Recognition of a Dodecin Domain by a Nanobody

The target is a dodecin domain-containing protein from Nitrospirota, and the sequence used may represent a single domain.

Target sequence: MNHVSKIITLVGESPNSWVEATANLIKAAQTSLHGITRVRVVEFDVKLADEKIDTYRVKAEVSFRVEK

The binder is a nanobody of 122 residues, beginning as: EVQLVESGGGVVQPGRSLRLSCAASGFTISDSYMHWVRQAPGKGLEWIGNINYEGITLYNPSLKSLVTISRDDSTNTLYLQMNSLRAEDTAIYYCARADEGTVGFSGDFDYWGKGTLVTVSS

Computed backbone of the complex, before any changes:
């Protein structure tokens, strides 16, 4: 009944918002990871191009269960 | 010096499969996040997926059923297997290296290959 949790760090991106960047990060993680239990945001930032916001970025730790 | 060289592109018929290769030199690919991205004619970059230090692969959800990323550490080579190709999969395909597990489109990778063209003709 015990499980091992593992953390990977990902950076999600969106041209529109940090909310969408977080969703994109989770959707990508779900393509291969099962048992995702927590997404702990570490940083929000924006990437600028030509002095305008180009990309919203979310760096987050994704916790998931690894069955042993 | 770091180099990434893609190969395996060409003209293929719809419905066929194709495997692309990315030969890396100047670094060990299992020590980096390695990515595949593509750019269709007249379009922005589209992230396909990545593979991390431990071999965990993540994908663009819209492409997950069509692609598989793998690597061969003994040959320092990254692979992209693509199945059931369609005309909309016509693009230049790039491999890229990053320090982070970026899942996105910004193209903010520290090294890029020259790209290999895949044309899917209907």
């Amino acid at each position: 009944m015990n499980h091992v949790s593992k953390i990977i760090t990902l950076v999600g991106e969106s041209p529109n918002s940090w909310v969408e960047a977080t969703a994109n990060l989770i959707k990508a993680a779900q393509t291969s990871l099962h048992g995702i239990t927590r997404v702990r945001v570490v940083e929000f930032d924006v990437k600028l191009a030509d002095e305008k916001i180009d990309t919203y970025r979310v760096k987050a730790e994704v916790s998931f269960r690894v069955e042993k | 010096e770091v180099q990434l060289v893609e190969s395996g592109g060409g003209v293929v018929q719809p419905g066929r499969s194709l495997r692309l290769s990315c030969a890396a030199s100047g670094f060990t690919i299992s020590d980096s996040y390695m990515h595949w991205v593509r750019q269709a004619p007249g379009k922005g970059l589209e992230w396909i997926g990545n593979i991390n230090y431990e071999g965990i692969t993540l994908y663009n959800p819209s492409l997950k059923s069509l692609v598989t990323i793998s690597r061969d550490d003994s040959t320092n080579t990254l692979y992209l297997q693509m199945n059931s190709l369609r005309a909309e999969d016509t693009a230049i395909y790039y491999c890229a290296r990053a320090d982070e597990g970026t899942v996105g489109f910004s193209g903010d990778f520290d090294y890029w290959g020259k790209g290999t063209l895949v044309t899917v003709s209907s």

The site on the target spans a helix, including Ala28, Ala29, Thr31 and Ser32, the loop residue Leu33, and strands carrying Lys6, Ile8 through Glu13, Lys47, Thr55, Arg57, Lys59 and Phe64. Numbering runs sequentially along each chain and follows no antibody scheme. All structures and outcomes here come from computation, not measurement. Each round makes one or more replacements in the parent, the best binder design so far.

Round 1. Ile56Thr replaces a CDR2 residue that grazes target Ile8, Leu33 and Phe64. The mutant is predicted to bind far less avidly than the parent and is discarded. It cannot be placed reliably on the target, but a smaller, polar side chain may be ill suited to this hydrophobic patch.

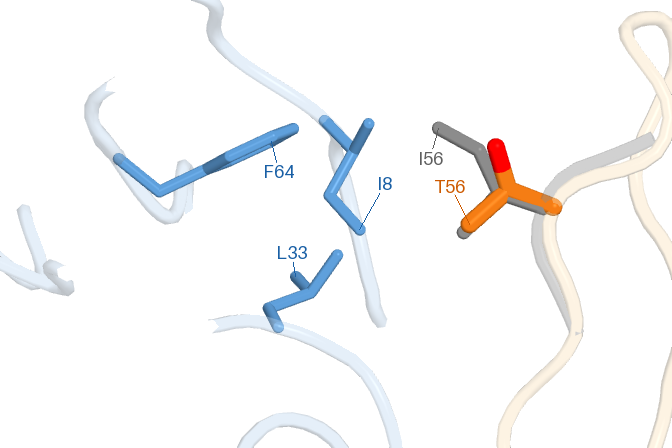
Ile56Thr overlaid on the parent's pose, with the old side chain gray, the new one orange, and target Ile8, Leu33 and Phe64 blue. The close-ups each come from a single predicted structure, whose polar contacts are dashed; only those that persist from model to model count as bonds in the text.

Round 2. Asp108Arg reverses the charge of a CDR3 residue that forms a salt bridge with target Arg57. Binding is expected to fall, so aspartate stays. The variant's geometry is uncertain, though trading attraction to Arg57 for repulsion is a plausible cause.

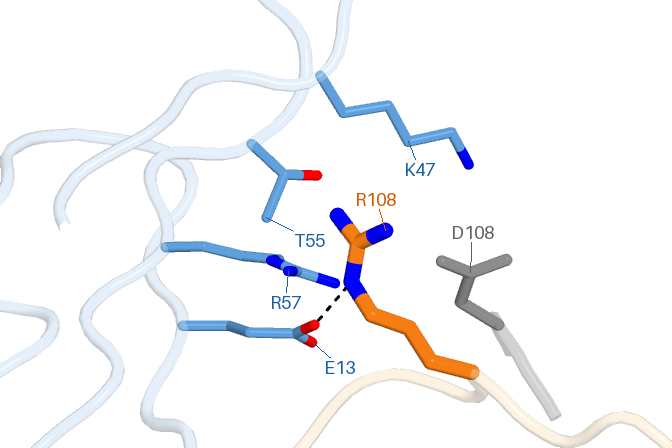
Asp108Arg with target Glu13, Lys47, Thr55 and Arg57.

Round 3. Thr102Tyr enlarges a CDR3 residue that rests against target Glu13. Predicted affinity rises, and the variant becomes the parent. The tyrosine lies on target Val11, whose nonpolar side chain probably suits an aromatic ring. Nearby, binder Val103 gains contact with target Leu10, while binder Phe105 gives up its packing against target Glu13, Ser14 and Pro15.

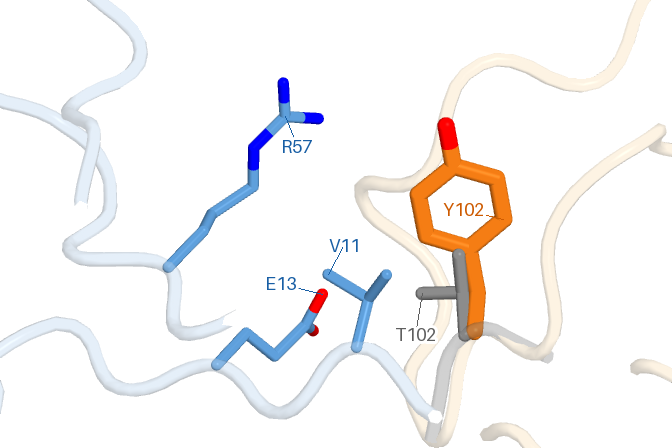
Thr102Tyr with target Val11, Glu13 and Arg57.

Round 4. Tyr102Pro replaces the ring that now covers target Val11. Computed affinity declines sharply, and tyrosine is retained. No dependable complex emerges. Proline removes the aromatic surface and may also distort binder residues 101 and 103, which both hydrogen-bond to Val11 backbone to backbone.

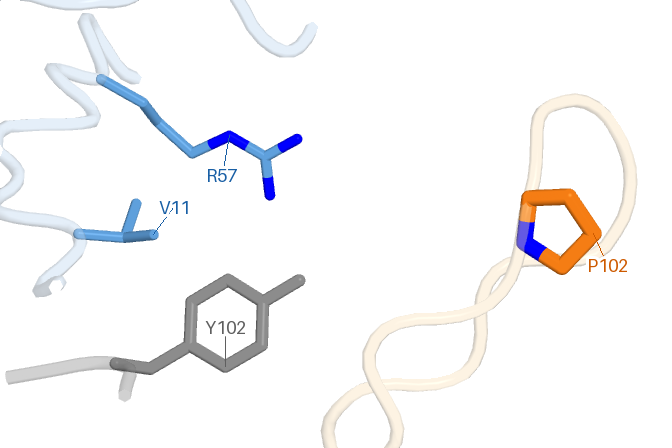
Tyr102Pro overlaid on the parent's pose, beside target Val11 and Arg57.

Round 5. Ile56Trp and Ser106Trp are made together. The isoleucine borders target Ile8, Leu33 and Phe64, while the CDR3 serine hydrogen-bonds through its backbone to target Glu13 and Lys47 and through its hydroxyl to Glu13. The prediction reads as a large loss in affinity, and neither is kept. The binding mode is unresolved; either bulky indole, or both, could crowd the interface.

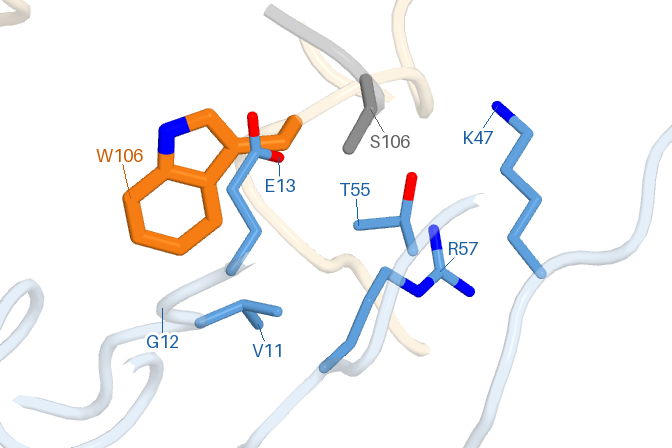
Ser106Trp overlaid on the parent's pose, among target Glu13, Lys47, Thr55 and Arg57.

Round 6. Tyr102Arg and Asp108Asn replace the ring on target Val11 and a carboxylate that, in this parent, pairs with target Lys47 and Arg57. This binder is expected to bind much less avidly, so the parent stands. Binder Arg102 forms a salt bridge with target Glu13 but sits near the positive Arg57, and Asn108 finds no lasting partner. Binder Glu100 also loses a salt bridge to target Lys59, and binder Phe105 and Ser106 lose backbone hydrogen bonds. Both changes raise the net charge beside a basic surface, a likely penalty that cannot be assigned to either alone.

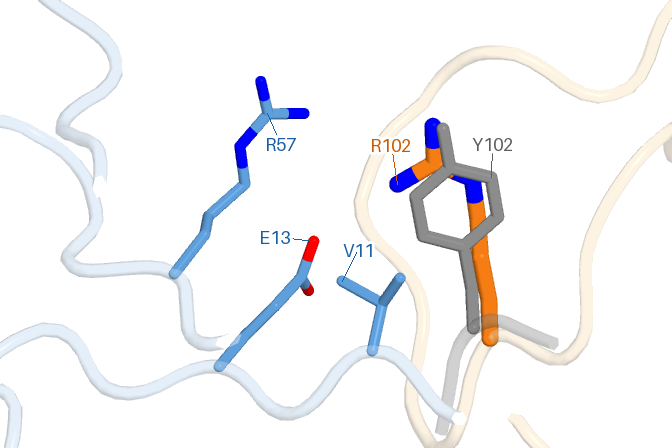
Tyr102Arg with target Val11, Glu13 and Arg57.

Round 7. Tyr59Gln alters a CDR2 residue that leans on target Thr31 and bonds to it through the backbone. The mutant is predicted to bind less avidly than the parent and is set aside. Glutamine keeps the hydrogen bond but loses the packing. The ring apparently matters more than the contacts gained by binder Ile56 with target Ile8 and by binder Leu58 with target Ala28.

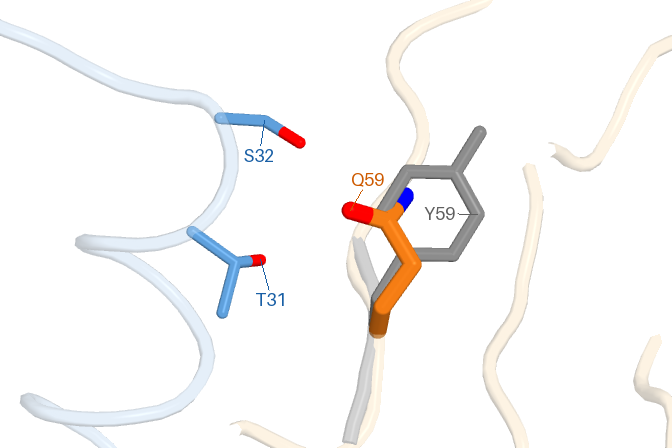
Tyr59Gln with target Thr31 and Ser32.

Round 8. Gly101Ile and Tyr102Phe change CDR3 neighbors that meet target Val11, the first by a backbone hydrogen bond and the second by its ring. Binding is expected to fall steeply, and both are dropped. There is no trustworthy structure to inspect. Phenylalanine preserves the ring, so the branched isoleucine is the likelier difficulty, but loss of the tyrosine hydroxyl may also contribute.

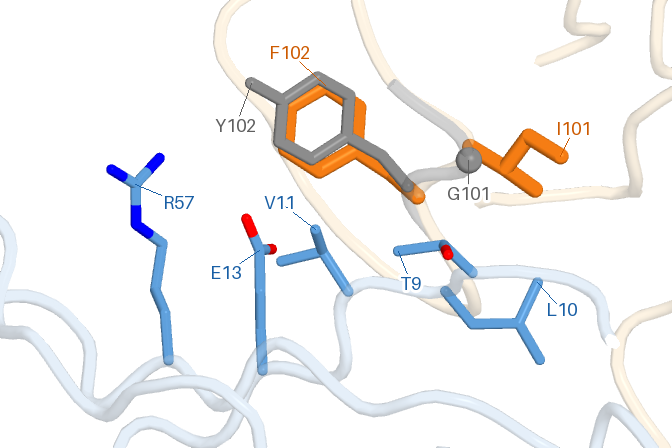
Gly101Ile and Tyr102Phe with target Thr9, Leu10, Val11, Glu13 and Arg57.

Round 9. Leu58Ile moves the branch point of a CDR2 side chain touching target Leu10 and Ala29. Modelled affinity rises, giving a new parent. Isoleucine keeps both contacts and adds target Ile8, Ala28 and Leu33, suggesting a better fit between strand and helix. Binder Ile56 and Pro61 gain packing on target Ile8 and Ala28, respectively. In exchange, binder Tyr33 loses its hydrogen bond to target Thr9, and binder Trp47 and Val103 release target Ala28 and Leu25.

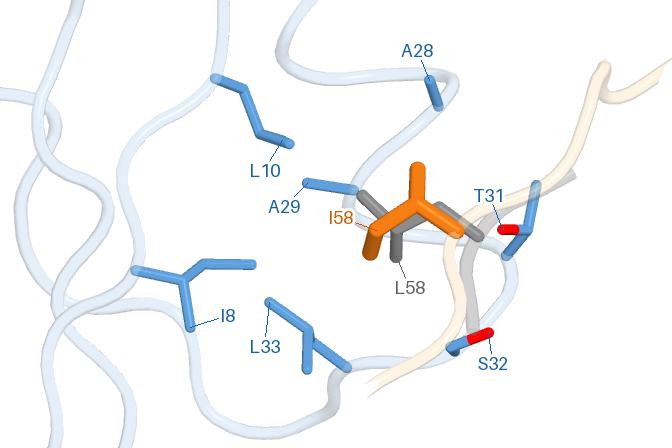
Leu58Ile with target Ile8, Leu10, Ala28, Ala29 and Leu33.

Round 10. Tyr102Thr restores the original residue in place of the ring on target Val11. Predicted affinity declines, and tyrosine stays. Threonine returns to target Glu13, binder Asp108 gains a salt bridge with target Lys47, and binder Ser106 loses a backbone bond to target Arg57. As in round 3, covering Val11 appears to be the more valuable arrangement.

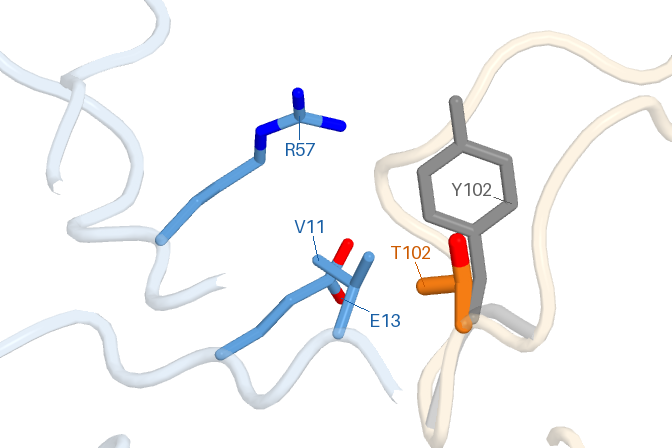
Tyr102Thr with target Val11, Glu13 and Arg57.

Round 11. Gly101Ala adds a methyl group to a residue whose backbone pairs with target Val11. The prediction suggests no real difference in affinity, and the parent keeps glycine. Alanine preserves the hydrogen bond and touches target Leu10, so a small side chain seems to fit, although the added contact brings no evident benefit.

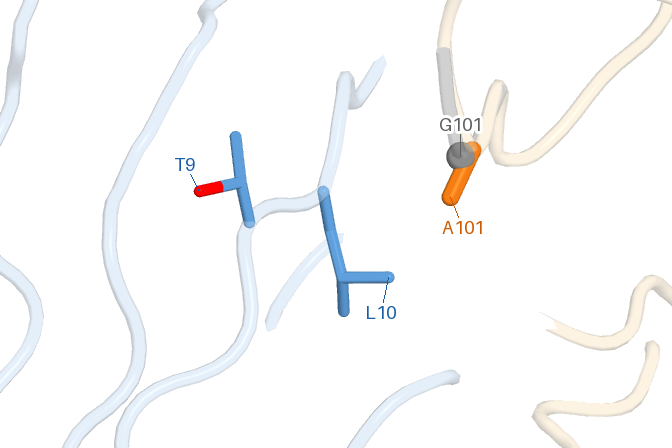
Gly101Ala with target Thr9 and Leu10.

Round 12. Gly107Trp puts a large ring at a CDR3 position only lightly in contact with target Lys47 and Arg57. This binder is expected to bind less avidly than the parent and is not kept. The indole lies against Lys47 and binder Trp47 regains target Ala28, but binder Ser106 loses its backbone bond to Arg57. The bulk may disturb the loop's polar contacts.

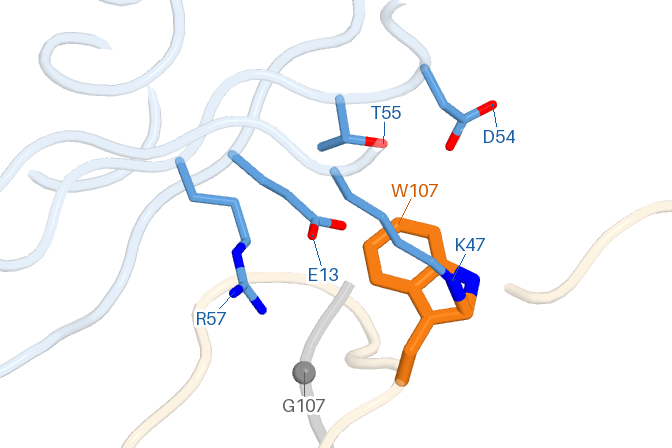
Gly107Trp with target Glu13, Lys47, Asp54, Thr55 and Arg57.

Round 13. Ser106Tyr replaces a serine whose backbone bonds to target Glu13, Lys47 and Arg57; it also offers its hydroxyl to Glu13 and touches target Thr55. The mutant is predicted to bind far less avidly, and serine remains. No reliable placement is found, but tyrosine is probably too large for this close network of hydrogen bonds.

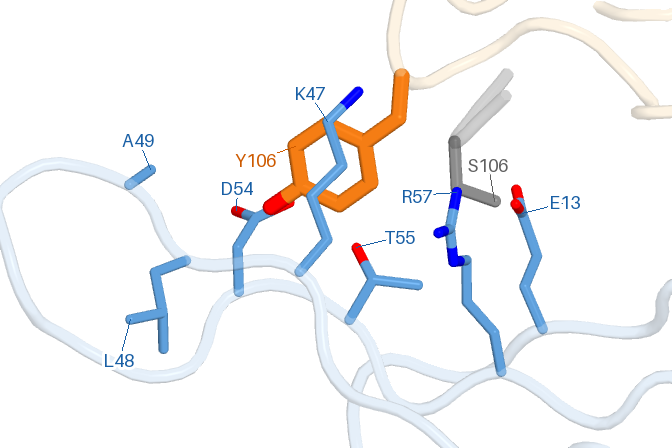
Ser106Tyr overlaid on the parent's pose, among target Glu13, Lys47, Thr55 and Arg57.

Round 14. Val103Leu lengthens a CDR3 residue that sits against target Leu10 and Ala28 and pairs with the backbone of target Val11. Binding is expected to fall greatly, so valine is retained. Leucine holds no consistent contact, binder Glu54 loses its salt bridge to target Lys6, and binder Glu100 leaves Val11. The space between strand and helix may be too tight for the longer side chain, displacing the binder.

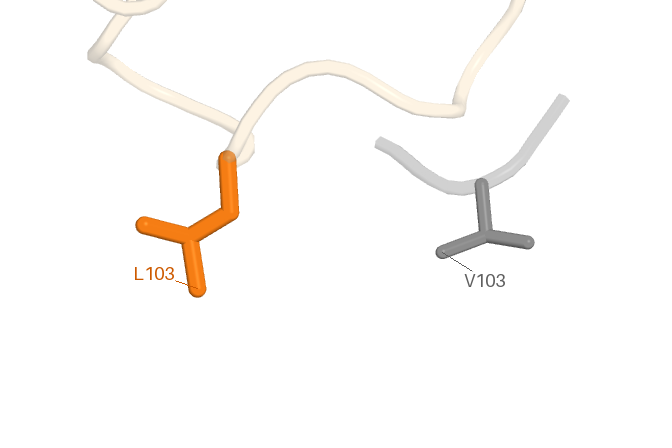
Val103Leu with the parent overlaid on the variant's pose and no target residue near enough to draw.

Round 15. Ile56Leu and Ser106Pro change the residue resting on target Ile8 and the serine bonded to target Glu13, Lys47 and Arg57. Computed affinity falls far below the parent's, and both are rejected. The complex is too uncertain to assign contacts. Proline lacks serine's hydroxyl and backbone amide hydrogen, which could explain the loss, though the leucine may share responsibility.

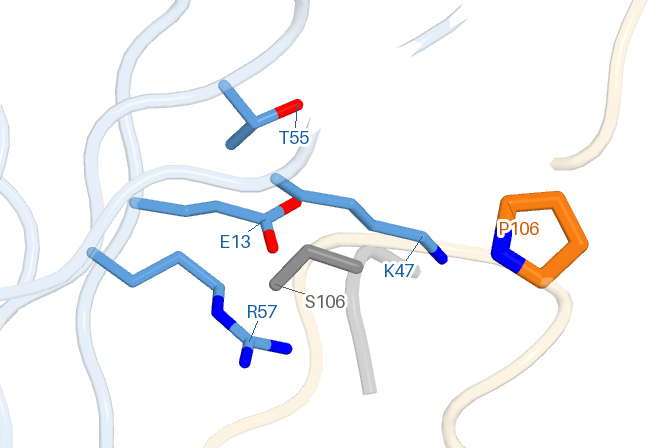
Ser106Pro overlaid on the parent's pose, beside target Glu13, Lys47, Thr55 and Arg57.

Round 16. Gly101Ser and Phe105Pro replace CDR3 residues whose backbones bond to target Val11 and Glu13, respectively. Predicted affinity improves, and the pair is carried forward. Serine keeps its bond and meets target Leu10, while proline only brushes Glu13. Binder Trp47 regains target Ala28, binder Ser106 bonds to target Thr55, and binder Asp108 pairs with target Arg57, although binder Ile58 leaves Leu10. Since alanine at 101 reaches Leu10 without benefit, proline may help by stiffening the loop, but neither replacement is tested alone.

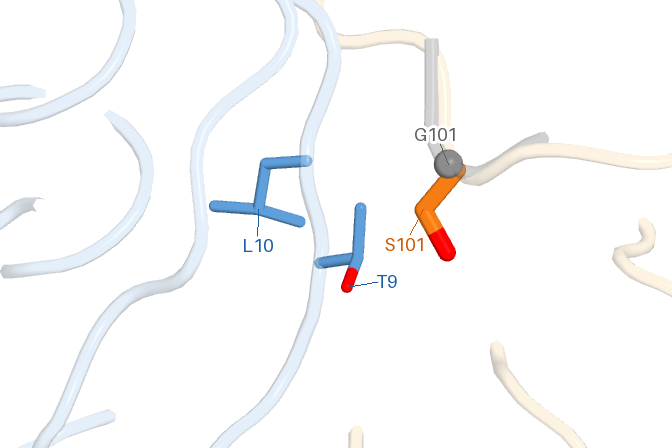
Gly101Ser with target Thr9 and Leu10.

Round 17. Ile56Val and Gly104Lys shorten the side chain on target Ile8 and replace a CDR3 glycine that skims target Glu13. The prediction points to a large loss in affinity, and the parent stands. Valine still touches Ile8, and lysine reaches target Asn24. CDR2 rearranges along the helix: the backbone bond of binder Tyr59 moves from target Thr31 to Ser32, binder Thr57 loses its own to Ser32, and binder Ile58 trades target Ala29 for Leu10 and Ser32. This shift may be the cost, and either replacement could cause it.

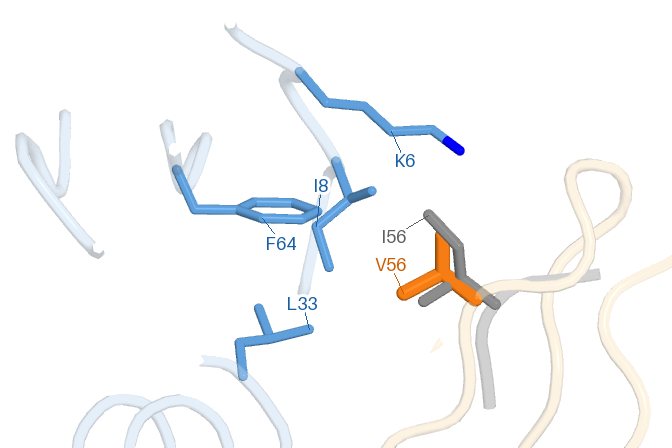
Ile56Val with target Lys6, Ile8, Leu33 and Phe64.

The best design comes from round 16 and carries Leu58Ile, Gly101Ser, Thr102Tyr and Phe105Pro. It is predicted to bind far better than the starting nanobody, with a confidently modelled interface.

Final sequence: EVQLVESGGGVVQPGRSLRLSCAASGFTISDSYMHWVRQAPGKGLEWIGNINYEGITIYNPSLKSLVTISRDDSTNTLYLQMNSLRAEDTAIYYCARADESYVGPSGDFDYWGKGTLVTVSS

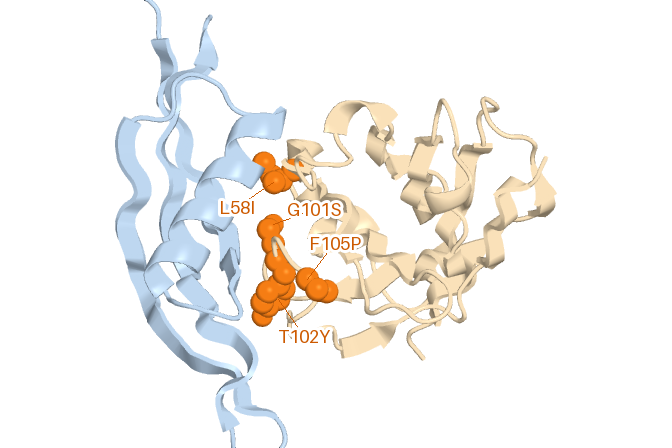
The final complex, with the target pale blue, the binder pale orange, and side chains that differ from the start as orange spheres.

The predictions favor a binder that holds the target's helix with CDR2 and its strands with CDR3. In CDR2, this means isoleucine at 58 between target Ile8 and the helix, an aromatic ring at 59 against target Thr31, and a retained isoleucine at 56. Binder Glu54 adds a salt bridge to target Lys6, and framework residues Trp47, Pro61 and Lys64 also rest on the helix.

In CDR3, the favored design pairs the backbones of residues 101 and 103 with target Val11 and covers that valine with Tyr102. Position 101 suits a small side chain, with serine favored in company with Pro105, and position 103 prefers valine to leucine. Small, polar Ser106 carries the hydrogen bonds around target Glu13, while acidic Glu100 and Asp108 meet target Lys59 and Arg57.

The predictions argue against threonine at binder position 56, proline at 102, large rings at 106 or 107, and positive charge at 108. Isoleucine at 101, arginine at 102, lysine at 104 and proline at 106 are also suspect, although each is seen only alongside a second replacement.